# Side-chain swaps in a minibinder against an actinomycete FMN-binding protein

The binder covered a helix near the target's N terminus, the loop leading into it, and neighbouring parts of the strands and loops. This surface combined exposed hydrophobic side chains with a polar, charged patch. The target was a pyridoxamine 5'-phosphate oxidase-related FMN-binding protein from Actinomycetes, and the binder was a helical design of 92 residues.

Target sequence: MKLDSAGLQVLFPQECMALLATAPIGRIVFTDRALPAVQPVNFVLDGTDIVIRTTVGSKLAAATRRTIVAFEADDFDPQGRTGWSVTVVGHARAVDDPQEAARLAGLPLMPWAPGERDHFIVIEAEQVSGRRITGS

Starting binder sequence: SKEIIKKIAKKIMKENGAEEEFEEFEKEAEDYIGDDSEDDDFSLVESLLFFMSQTVDKKSKLEFLKKVLKEIPFSKNNIKIIKKLARKVFNR

The predicted pose of the binder on its target:
Amino acid sequence: MKLDSAGLQVLFPQECMALLATAPIGRIVFTDRALPAVQPVNFVLDGTDIVIRTTVGSKLAAATRRTIVAFEADDFDPQGRTGWSVTVVGHARAVDDPQEAARLAGLPLMPWAPGERDHFIVIEAEQVSGRRITGS
Amino acid sequence: SKEIIKKIAKKIMKENGAEEEFEEFEKEAEDYIGDDSEDDDFSLVESLLFFMSQTVDKKSKLEFLKKVLKEIPFSKNNIKIIKKLARKVFNR
């Protein structure tokens, strides 16, 4: 087991991706007019890509057109003092291709709101890191 | 037990034409996953469930899970977690 200086397990990136698959909600971190912005989002994995369903014209959609973002998800058990946190850094892109959008619409990802136009953002996982507290 | 898990995975990946992918995985995993505990075995299985979801077919992934859970004496709690994780990872 690889540990950091604080005694947390350093996770293998493949393990990080497995843990992300279990989390229903994450947080996208992006730049909005030179300031950091953080937004909670529903997401799913499509292979190693992170897929977010949002509305056309949102601040999120405008800010993530081929930009570098961070994405974080975690799960902690305060009773057991165990848990994990995973961060992904990579390029976010809007999905403009109708065939790709149709395929992504088949993923188990809730629409943002009824009656609004669906828009997809894809984050390509370029750097993956994570930590676990093992409860020992 | 780490070597048993790796032997099972290697055989299945070789049968799927993915032996080179497994060798790359194994090399990278050396920096993160030890070989001395059930926690290390658990981390290796978690990593392999995702890795195999990207590299081999569904039948082969289920064969891996079945063989590992038969050969490795995981705790009941860890078996439950592994099965739940496999359901989430393999259905993508």
């Amino acid at each position: 087991m690889k540990l950091d200086s604080a005694g947390l397990q350093v996770l293998f990136p493949q393990e990080c991706m497995a843990l992300l698959a279990t989390a229903p909600i994450g947080r996208i971190v992006f730049t909005d007019r030179a300031l950091p912005a953080v937004q909670p989002v529903n997401f799913v994995l499509d292979g190693t890509d992170i897929v977010i369903r949002t509305t056309v014209g949102s601040k999120l959609a405008a800010a993530t057109r081929r930009t570098i973002v961070a994405f974080e998800a975690d799960d902690f058990d305060p009773q057991g003092r165990t848990g994990w946190s995973v961060t992904v850094v990579g390029h976010a892109r809007a999905v403009d291709d109708p065939q790709e959008a149709a395929r992504l619409a088949g993923l188990p990802l809730m629409p943002w709101a009824p009656g609004e136009r669906d828009h997809f953002i894809v984050i390509e996982a370029e750097q993956v890191s994570g930590r676990r507290i093992t409860g020992s | 037990s780490k070597e048993i898990i790796k032997k099972i995975a290697k055989k299945i990946m070789k049968e799927n034409g993915a032996e080179e992918e497994f060798e790359e995985f194994e090399k990278e995993a050396e920096d993160y996953i030890g070989d001395d505990s059930e926690d290390d075995d658990f981390s290796l299985v978690e990593s392999l469930l995702f890795f195999m979801s990207q590299t081999v077919d569904k039948k082969s992934k289920l064969e891996f899970l079945k063989k590992v859970l038969k050969e490795i004496p995981f705790s009941k709690n860890n078996i439950k977690i592994i099965k739940k994780l496999a359901r989430k990872v393999f259905n993508r």

In the starting model, binder helix 2 and the loop after it gathered around target F12. Binder helix 3 ran from target M1, past Q9, E15 and R132, to M17, A18 and T48, while binder helix 5 lay against target A18 and T22.

All structures and outcomes here were computed, with each verdict resting on a predicted interface and none on an experiment. Each variant was compared with the reference, meaning the best design up to that point, which at first was the starting sequence.

## A29S

Binder A29, in helix 2, rested against target F12. With serine in its place, the design was predicted to bind far more weakly, and the model could not place it reliably. A hydroxyl may have been costly to bury beside an aromatic ring, where the alanine methyl needed no hydrogen-bond partner.

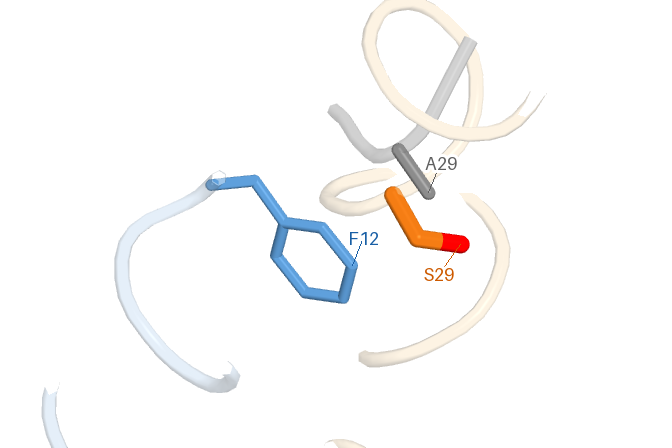
A29S beside target F12, with the old side chain in gray, the new one in orange and the target in blue. Throughout, dashed lines are the polar contacts of just the one model drawn; the text counts only contacts that most of the models share.

## D39F+R92F

Phenylalanine replaced both binder D39, which touched target M1 from helix 3, and the terminal R92, which touched target L45. The variant ranked far worse and had no dependable docking position. Both swaps exchanged a charge for a large ring that may have found little shelter, but their effects could not be separated.

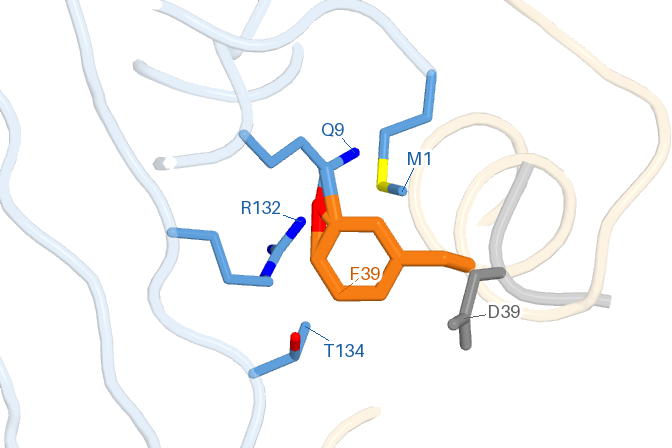
D39F with target M1, Q9, R132 and T134.

## D40Y

In helix 3, binder D40 hydrogen-bonded to the backbone of target M1. Tyrosine there made binding far less likely, by the model, and left the arrangement of the complex uncertain. A short carboxylate is well suited to accepting a backbone hydrogen bond, and the much longer tyrosine probably could not reproduce that geometry.

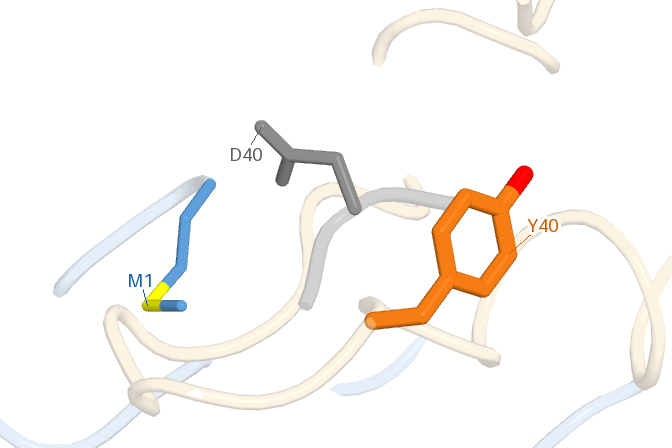
D40Y laid onto the reference pose, near target M1.

## F50I+F51Y

This variant changed adjacent rings in binder helix 3: F50, which lay against target M17, A18 and T48, and F51, which met target Q14. Predicted binding was far weaker, with no trustworthy pose to inspect. Isoleucine may have covered the patch poorly, or the added tyrosine hydroxyl may have crowded its surroundings.

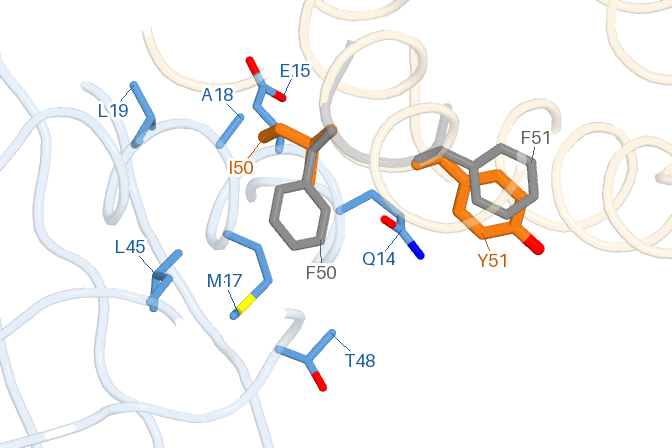
F50I+F51Y on the reference pose, with target residues including Q14, M17, A18 and T48.

## F50T

Binder F50 alone was swapped for threonine at its seat on target M17, A18 and T48. The design ranked far worse, and its placement became unreliable. A small polar side chain probably could not replace the broad nonpolar face of phenylalanine. The result showed that a change at this position could be damaging even with binder F51 intact.

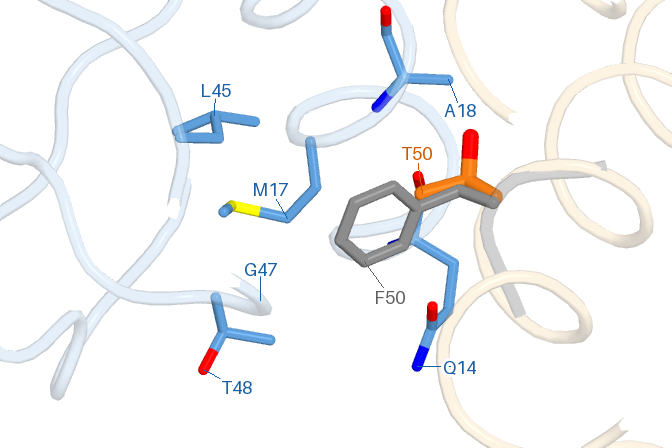
F50T overlaid on the reference pose, among target residues including M17, A18, L45 and T48.

## S43H+K88N

Histidine replaced binder S43, which hydrogen-bonded from helix 3 to target Q9 and E15, and asparagine replaced K88, which touched target T22 from helix 5. By the model, this variant was far less likely to bind, and no clear complex emerged. The imidazole may have been too bulky for the serine's polar niche, although the shorter reach of asparagine could also have mattered.

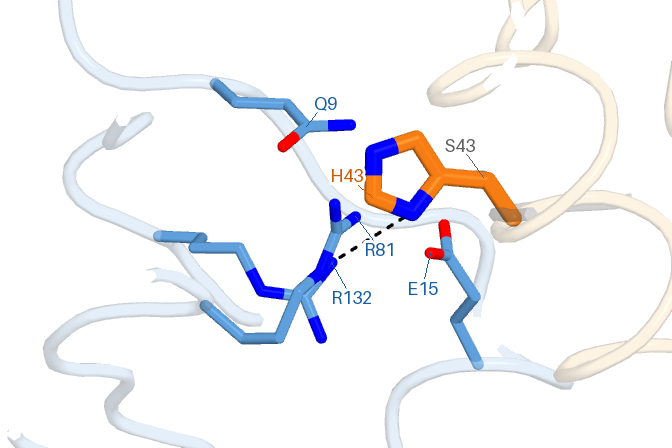
S43H with target Q9, E15, R81 and R132.

## E28I

Binder E28 flanked target F12 from helix 2. Swapping it for isoleucine gave a design predicted to bind far more weakly, whose contacts could not be read with confidence. Extra hydrophobicity beside the ring was evidently not enough. Glutamate can lay its methylenes against a ring while keeping its charge in water, which a stiff, branched side chain may have been unable to mimic.

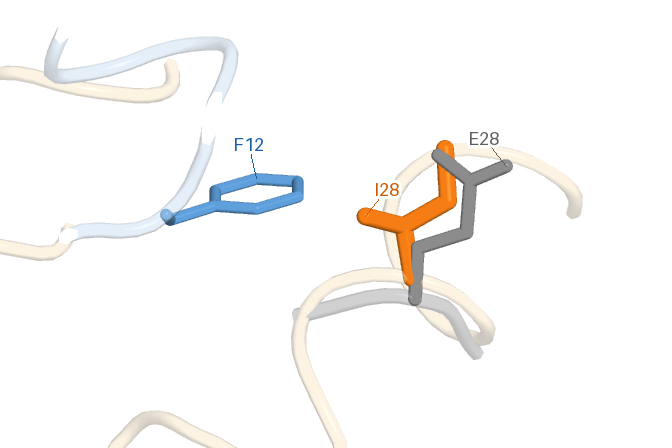
E28I laid onto the reference pose beside target F12.

## S47R+R92Y

Binder S47, in helix 3, sat against target F12 and E15 and became arginine, while R92, next to target L45, became tyrosine. The pair ranked far worse and yielded no settled pose. Although arginine could in principle pair with target E15, it probably lacked room where a serine had fitted. The share of R92Y remained unknown.

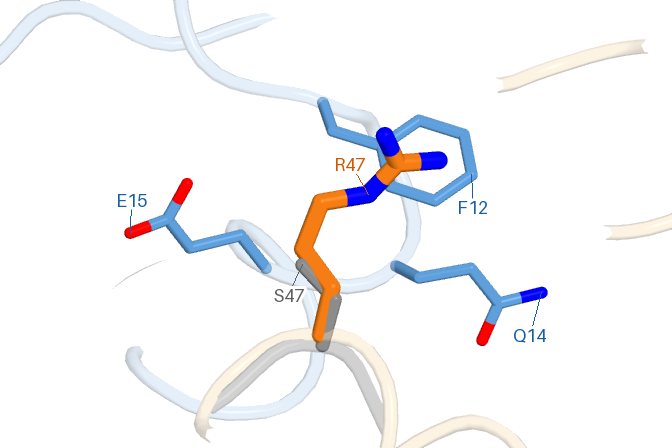
S47R on the reference pose, with target F12, Q14 and E15.

## E28R

Arginine took the place of binder E28, the helix 2 neighbour of target F12. The model judged binding far less likely and found no convincing placement. Both isoleucine and arginine had removed the negative charge here, so the glutamate's charge or its particular shape may have mattered. Its contact with target F12 did not by itself explain so large an effect.

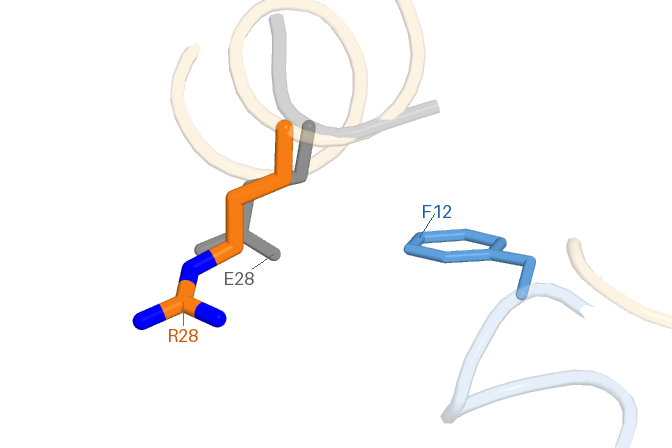
E28R overlaid on the reference pose next to target F12.

## I33L+S47K

Binder I33, in the loop after helix 2, touched target F12, and binder S47 touched target F12 and E15. With leucine and lysine in these respective places, predicted binding was far weaker and the pose was undetermined. Lysine, like arginine, may have been too long for position 47, though leucine could also have reshaped the pocket around the target ring.

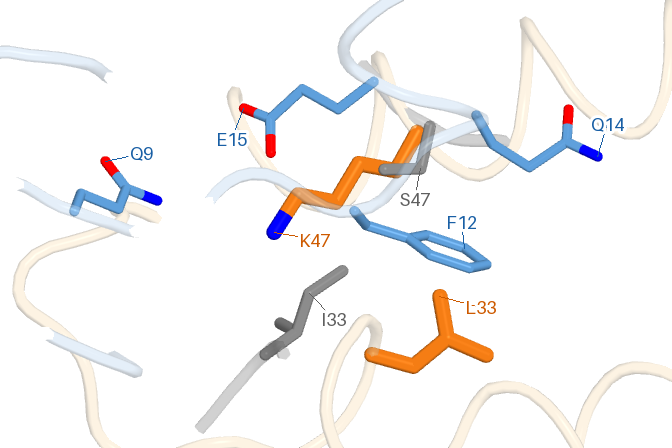
I33L+S47K on the reference pose, with target Q9, F12, Q14 and E15.

## L49I+F50H

In binder helix 3, isoleucine replaced L49, which had no consistent contact with the target, and histidine replaced F50 over target M17, A18 and T48. The variant ranked far worse and could not be docked with confidence. The more polar ring at position 50 was a plausible cause, but this pair could not exclude an effect of L49I on the binder's own fold.

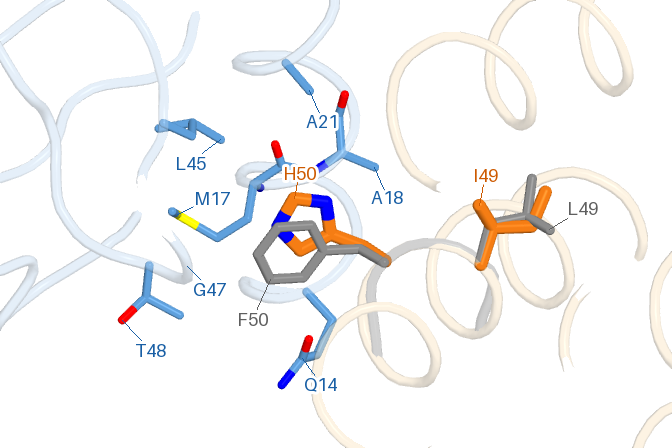
L49I+F50H laid onto the reference pose, with target residues including M17, A18 and T48.

## D31E+I81E

Glutamate replaced both binder D31, which grazed target K2 from helix 2, and I81, a helix 5 residue with no sustained target contact. This design was predicted to bind more tightly and became the reference.

Binder E31 still only brushed target K2, E81 had no steady partner on the target, and the contact between binder R92 and target L45 disappeared. The contacts therefore did not explain the gain. Glutamate favors helices more than aspartate does, and the added negative charge at position 81 may have suited lysine-rich helix 5, but neither swap was tested alone.

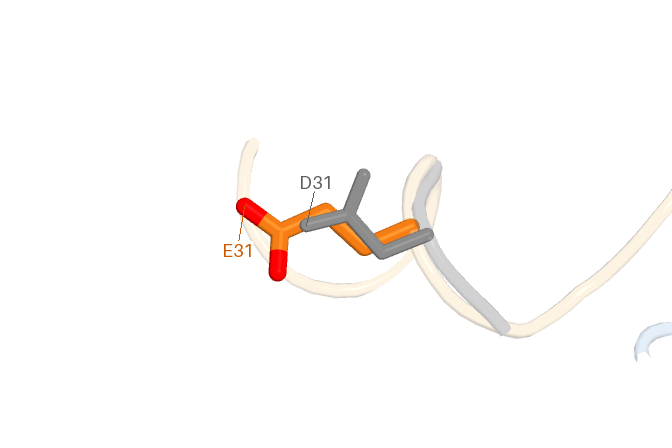
D31E in close-up, with no target residue near enough to be drawn.

## Y32M

Binder Y32, in helix 2, spread across target V10, L11, F12 and P13, and its backbone hydrogen-bonded to that of target K2. Methionine there ranked far worse than the new reference, leaving no reliable picture of the interface. A thin, flexible chain probably could not cover this stretch as the flat ring had. The backbone bond did not require tyrosine chemically, but the ring may have held it in position.

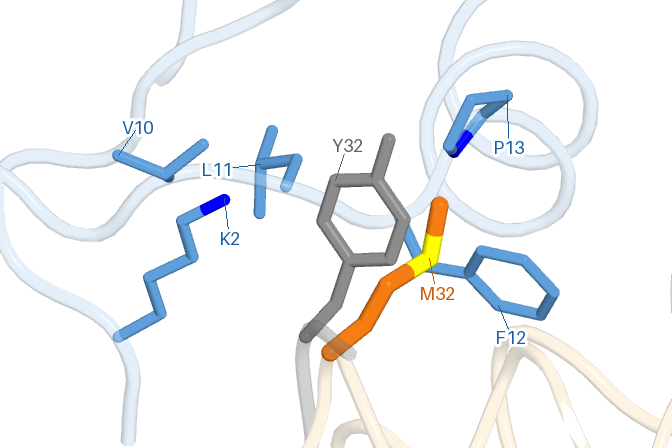
Y32M on the reference pose, with target K2, V10, L11, F12 and P13.

## Y32L+V89G

Leucine replaced binder Y32 along target V10 to P13, and glycine replaced V89, which in the reference touched target A18 from helix 5. Binding became far less likely, by the model, and the binder's position was unresolved. Loss of the ring was a likely contributor, given Y32M. Glycine also removed a contacting side chain and may have loosened its helix.

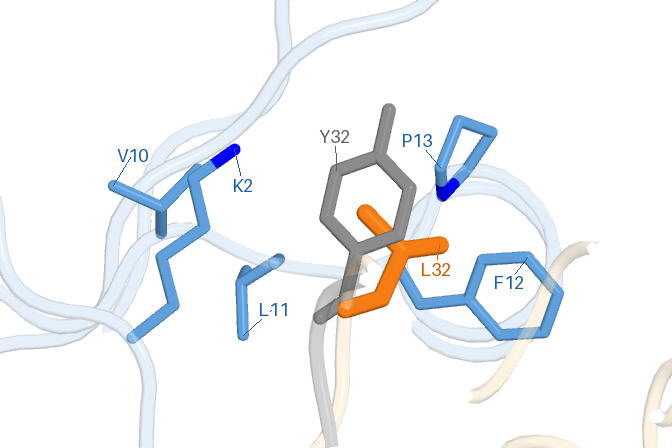
Y32L overlaid on the reference pose, beside target K2 and V10 through P13.

## F50H

Histidine was now the only swap, replacing binder F50 against target M17, A18 and T48. The variant was predicted to bind far more weakly, again without a dependable pose. F50H thus did not need L49I to do harm, at least in this reference. A ring alone seemed insufficient, and the patch probably called for the size and nonpolar character of phenylalanine together.

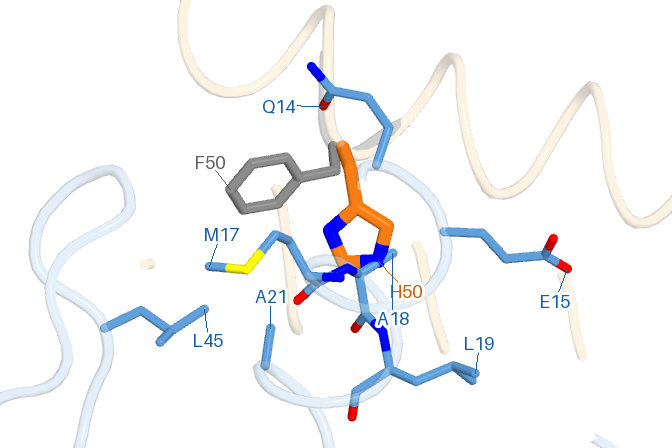
F50H laid onto the reference pose, with target residues including M17, A18, A21 and L45.

## D35G

Binder D35 lay in the loop between helices 2 and 3 and made no regular contact with the target. With glycine there, the design ranked better, and the swap was carried forward alongside D31E+I81E. G35 made only a glancing contact with target M1. Glycine may have let the loop turn more comfortably near the target's N terminus, or removing a charge may have eased repulsion within this acidic stretch of the binder.

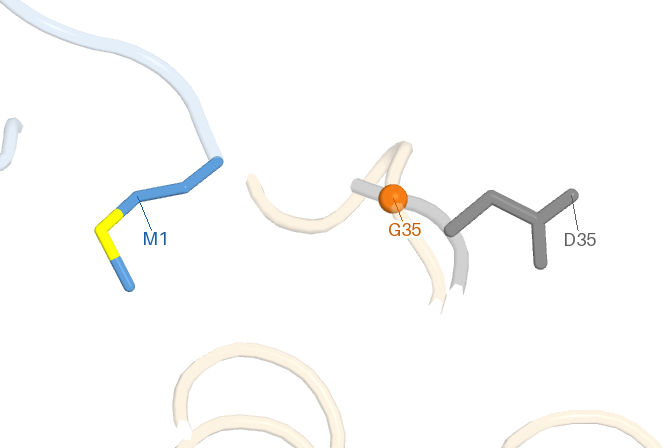
D35G with target M1.

## L85V

In helix 5, binder L85 leaned on target A18. Shortening it to valine made the design more likely to bind, by the model, and this variant became the reference. V85 kept the contact with target A18 and also reached T22, while binder K84 gained a contact with target T22 and binder K88 with target A21. The smaller side chain probably allowed helix 5 to settle closer to the target helix.

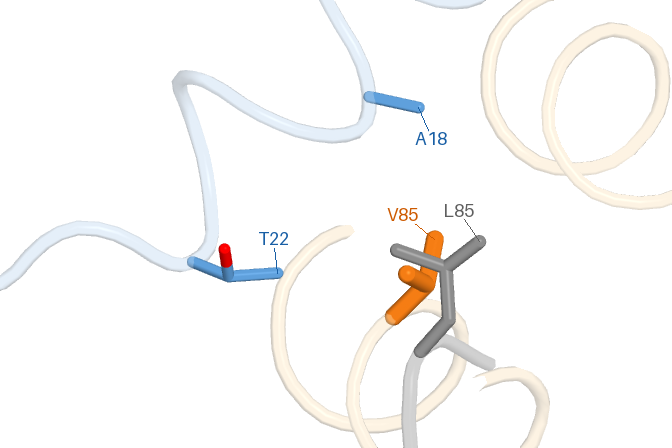
L85V with target A18 and T22.

## D40L+S47A

Both swaps fell in binder helix 3. Leucine replaced D40, which hydrogen-bonded to the backbone of target M1, and alanine replaced S47, which by now touched target F12, Q14 and E15. The variant ranked far worse, and the reference stood.

This time the modelled contacts could be read. A47 kept the serine's neighbours, whereas L40 rested on target M1 without the hydrogen bond. The backbone bond between binder Y32 and target K2 was lost, and one formed between binder G34 and target M1. The shift suggested that aspartate had helped to position the target's N terminus, in keeping with D40Y, but a cost from S47A could not be ruled out.

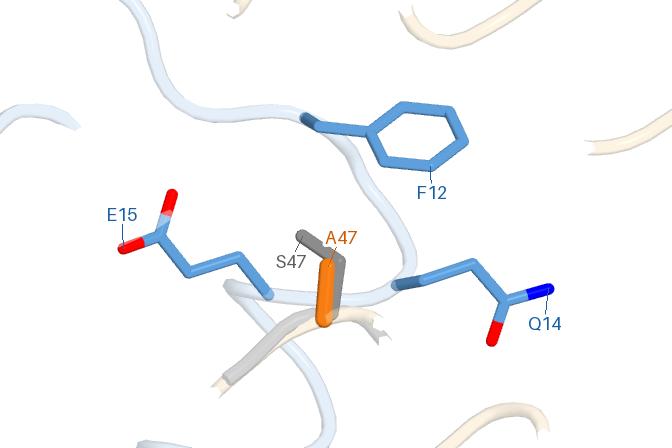
S47A with target F12, Q14 and E15.

## Y32I+S43D

Isoleucine replaced binder Y32, which lay on target K2 and V10 to P13 and shared a backbone hydrogen bond with K2. Aspartate replaced binder S43, then hydrogen-bonded to target Q9, E15 and R132. Predicted binding was far weaker, no credible pose remained, and neither swap was kept. Losing the ring probably hurt, as with the other replacements of Y32, and the new carboxylate may have been repelled by target E15 despite the nearby R132.

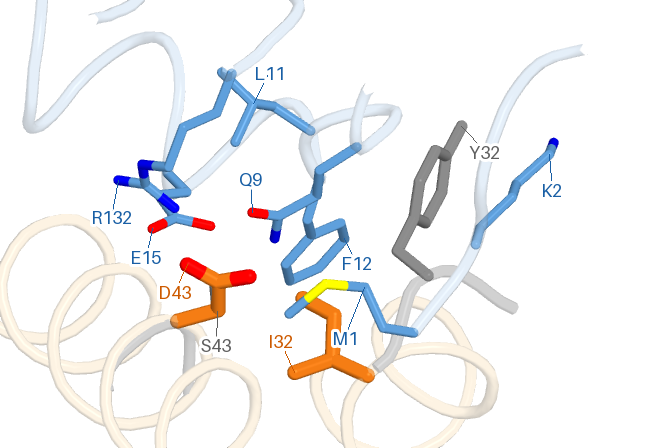
Y32I+S43D on the reference pose, with target residues including K2, Q9, F12, E15 and R132.

## D31E+D35G+I81E+L85V

The best design overall carried these four swaps. It ranked far better than the start, and its interface was predicted with confidence.

Final binder sequence: SKEIIKKIAKKIMKENGAEEEFEEFEKEAEEYIGGDSEDDDFSLVESLLFFMSQTVDKKSKLEFLKKVLKEIPFSKNNIKEIKKVARKVFNR

In its model, binder E31 formed a salt bridge with target K2, binder K84 formed one with target D75, and binder F42 lay against target R132. The E31 bridge had not been evident when that swap was introduced, so it was no proof of why D31E+I81E had helped.

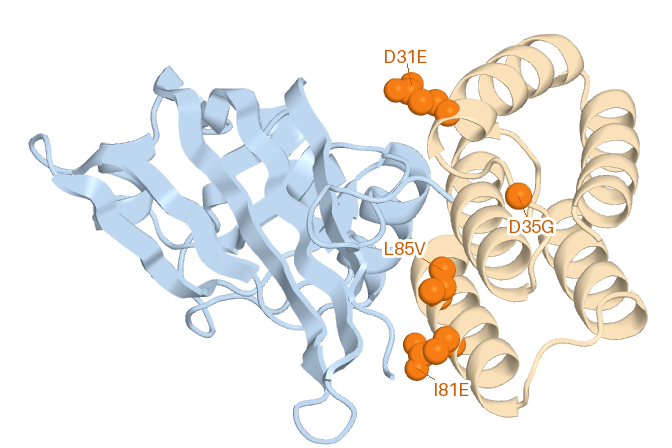
The whole final complex, with the target in pale blue, the binder in pale orange and the side chains that differ from the start as orange spheres.

## What the target wanted from a binder

The predictions favored aromatic side chains at two sites: binder Y32 across target V10 to P13, and binder F50 over target M17, A18 and T48. Every variant that replaced either ranked far worse, including the single swaps to methionine at 32 and to threonine or histidine at 50. They also favored a close enclosure of target F12 by binder F25, E28, A29, Y32, I33 and S47. Within it, alanine was preferred to serine at 29, and glutamate to isoleucine or arginine at 28.

On the polar side, the favored designs kept short hydrogen-bonding residues, with binder D40 at the backbone of target M1 and binder S43 among target Q9, E15 and R132. The predictions argued against bulky hydrophobic residues at 40. They also cautioned against histidine or aspartate at 43 and long basic residues at 47, although that evidence came only from paired swaps.

The predicted gains lay around this core: glycine at binder position 35 in the loop, a compact valine at 85 facing target A18 and T22, and the glutamates at 31 and 81 taken together. Overall, the model favored preserving the central rings and hydrogen bonds while adjusting the loop and helices around them.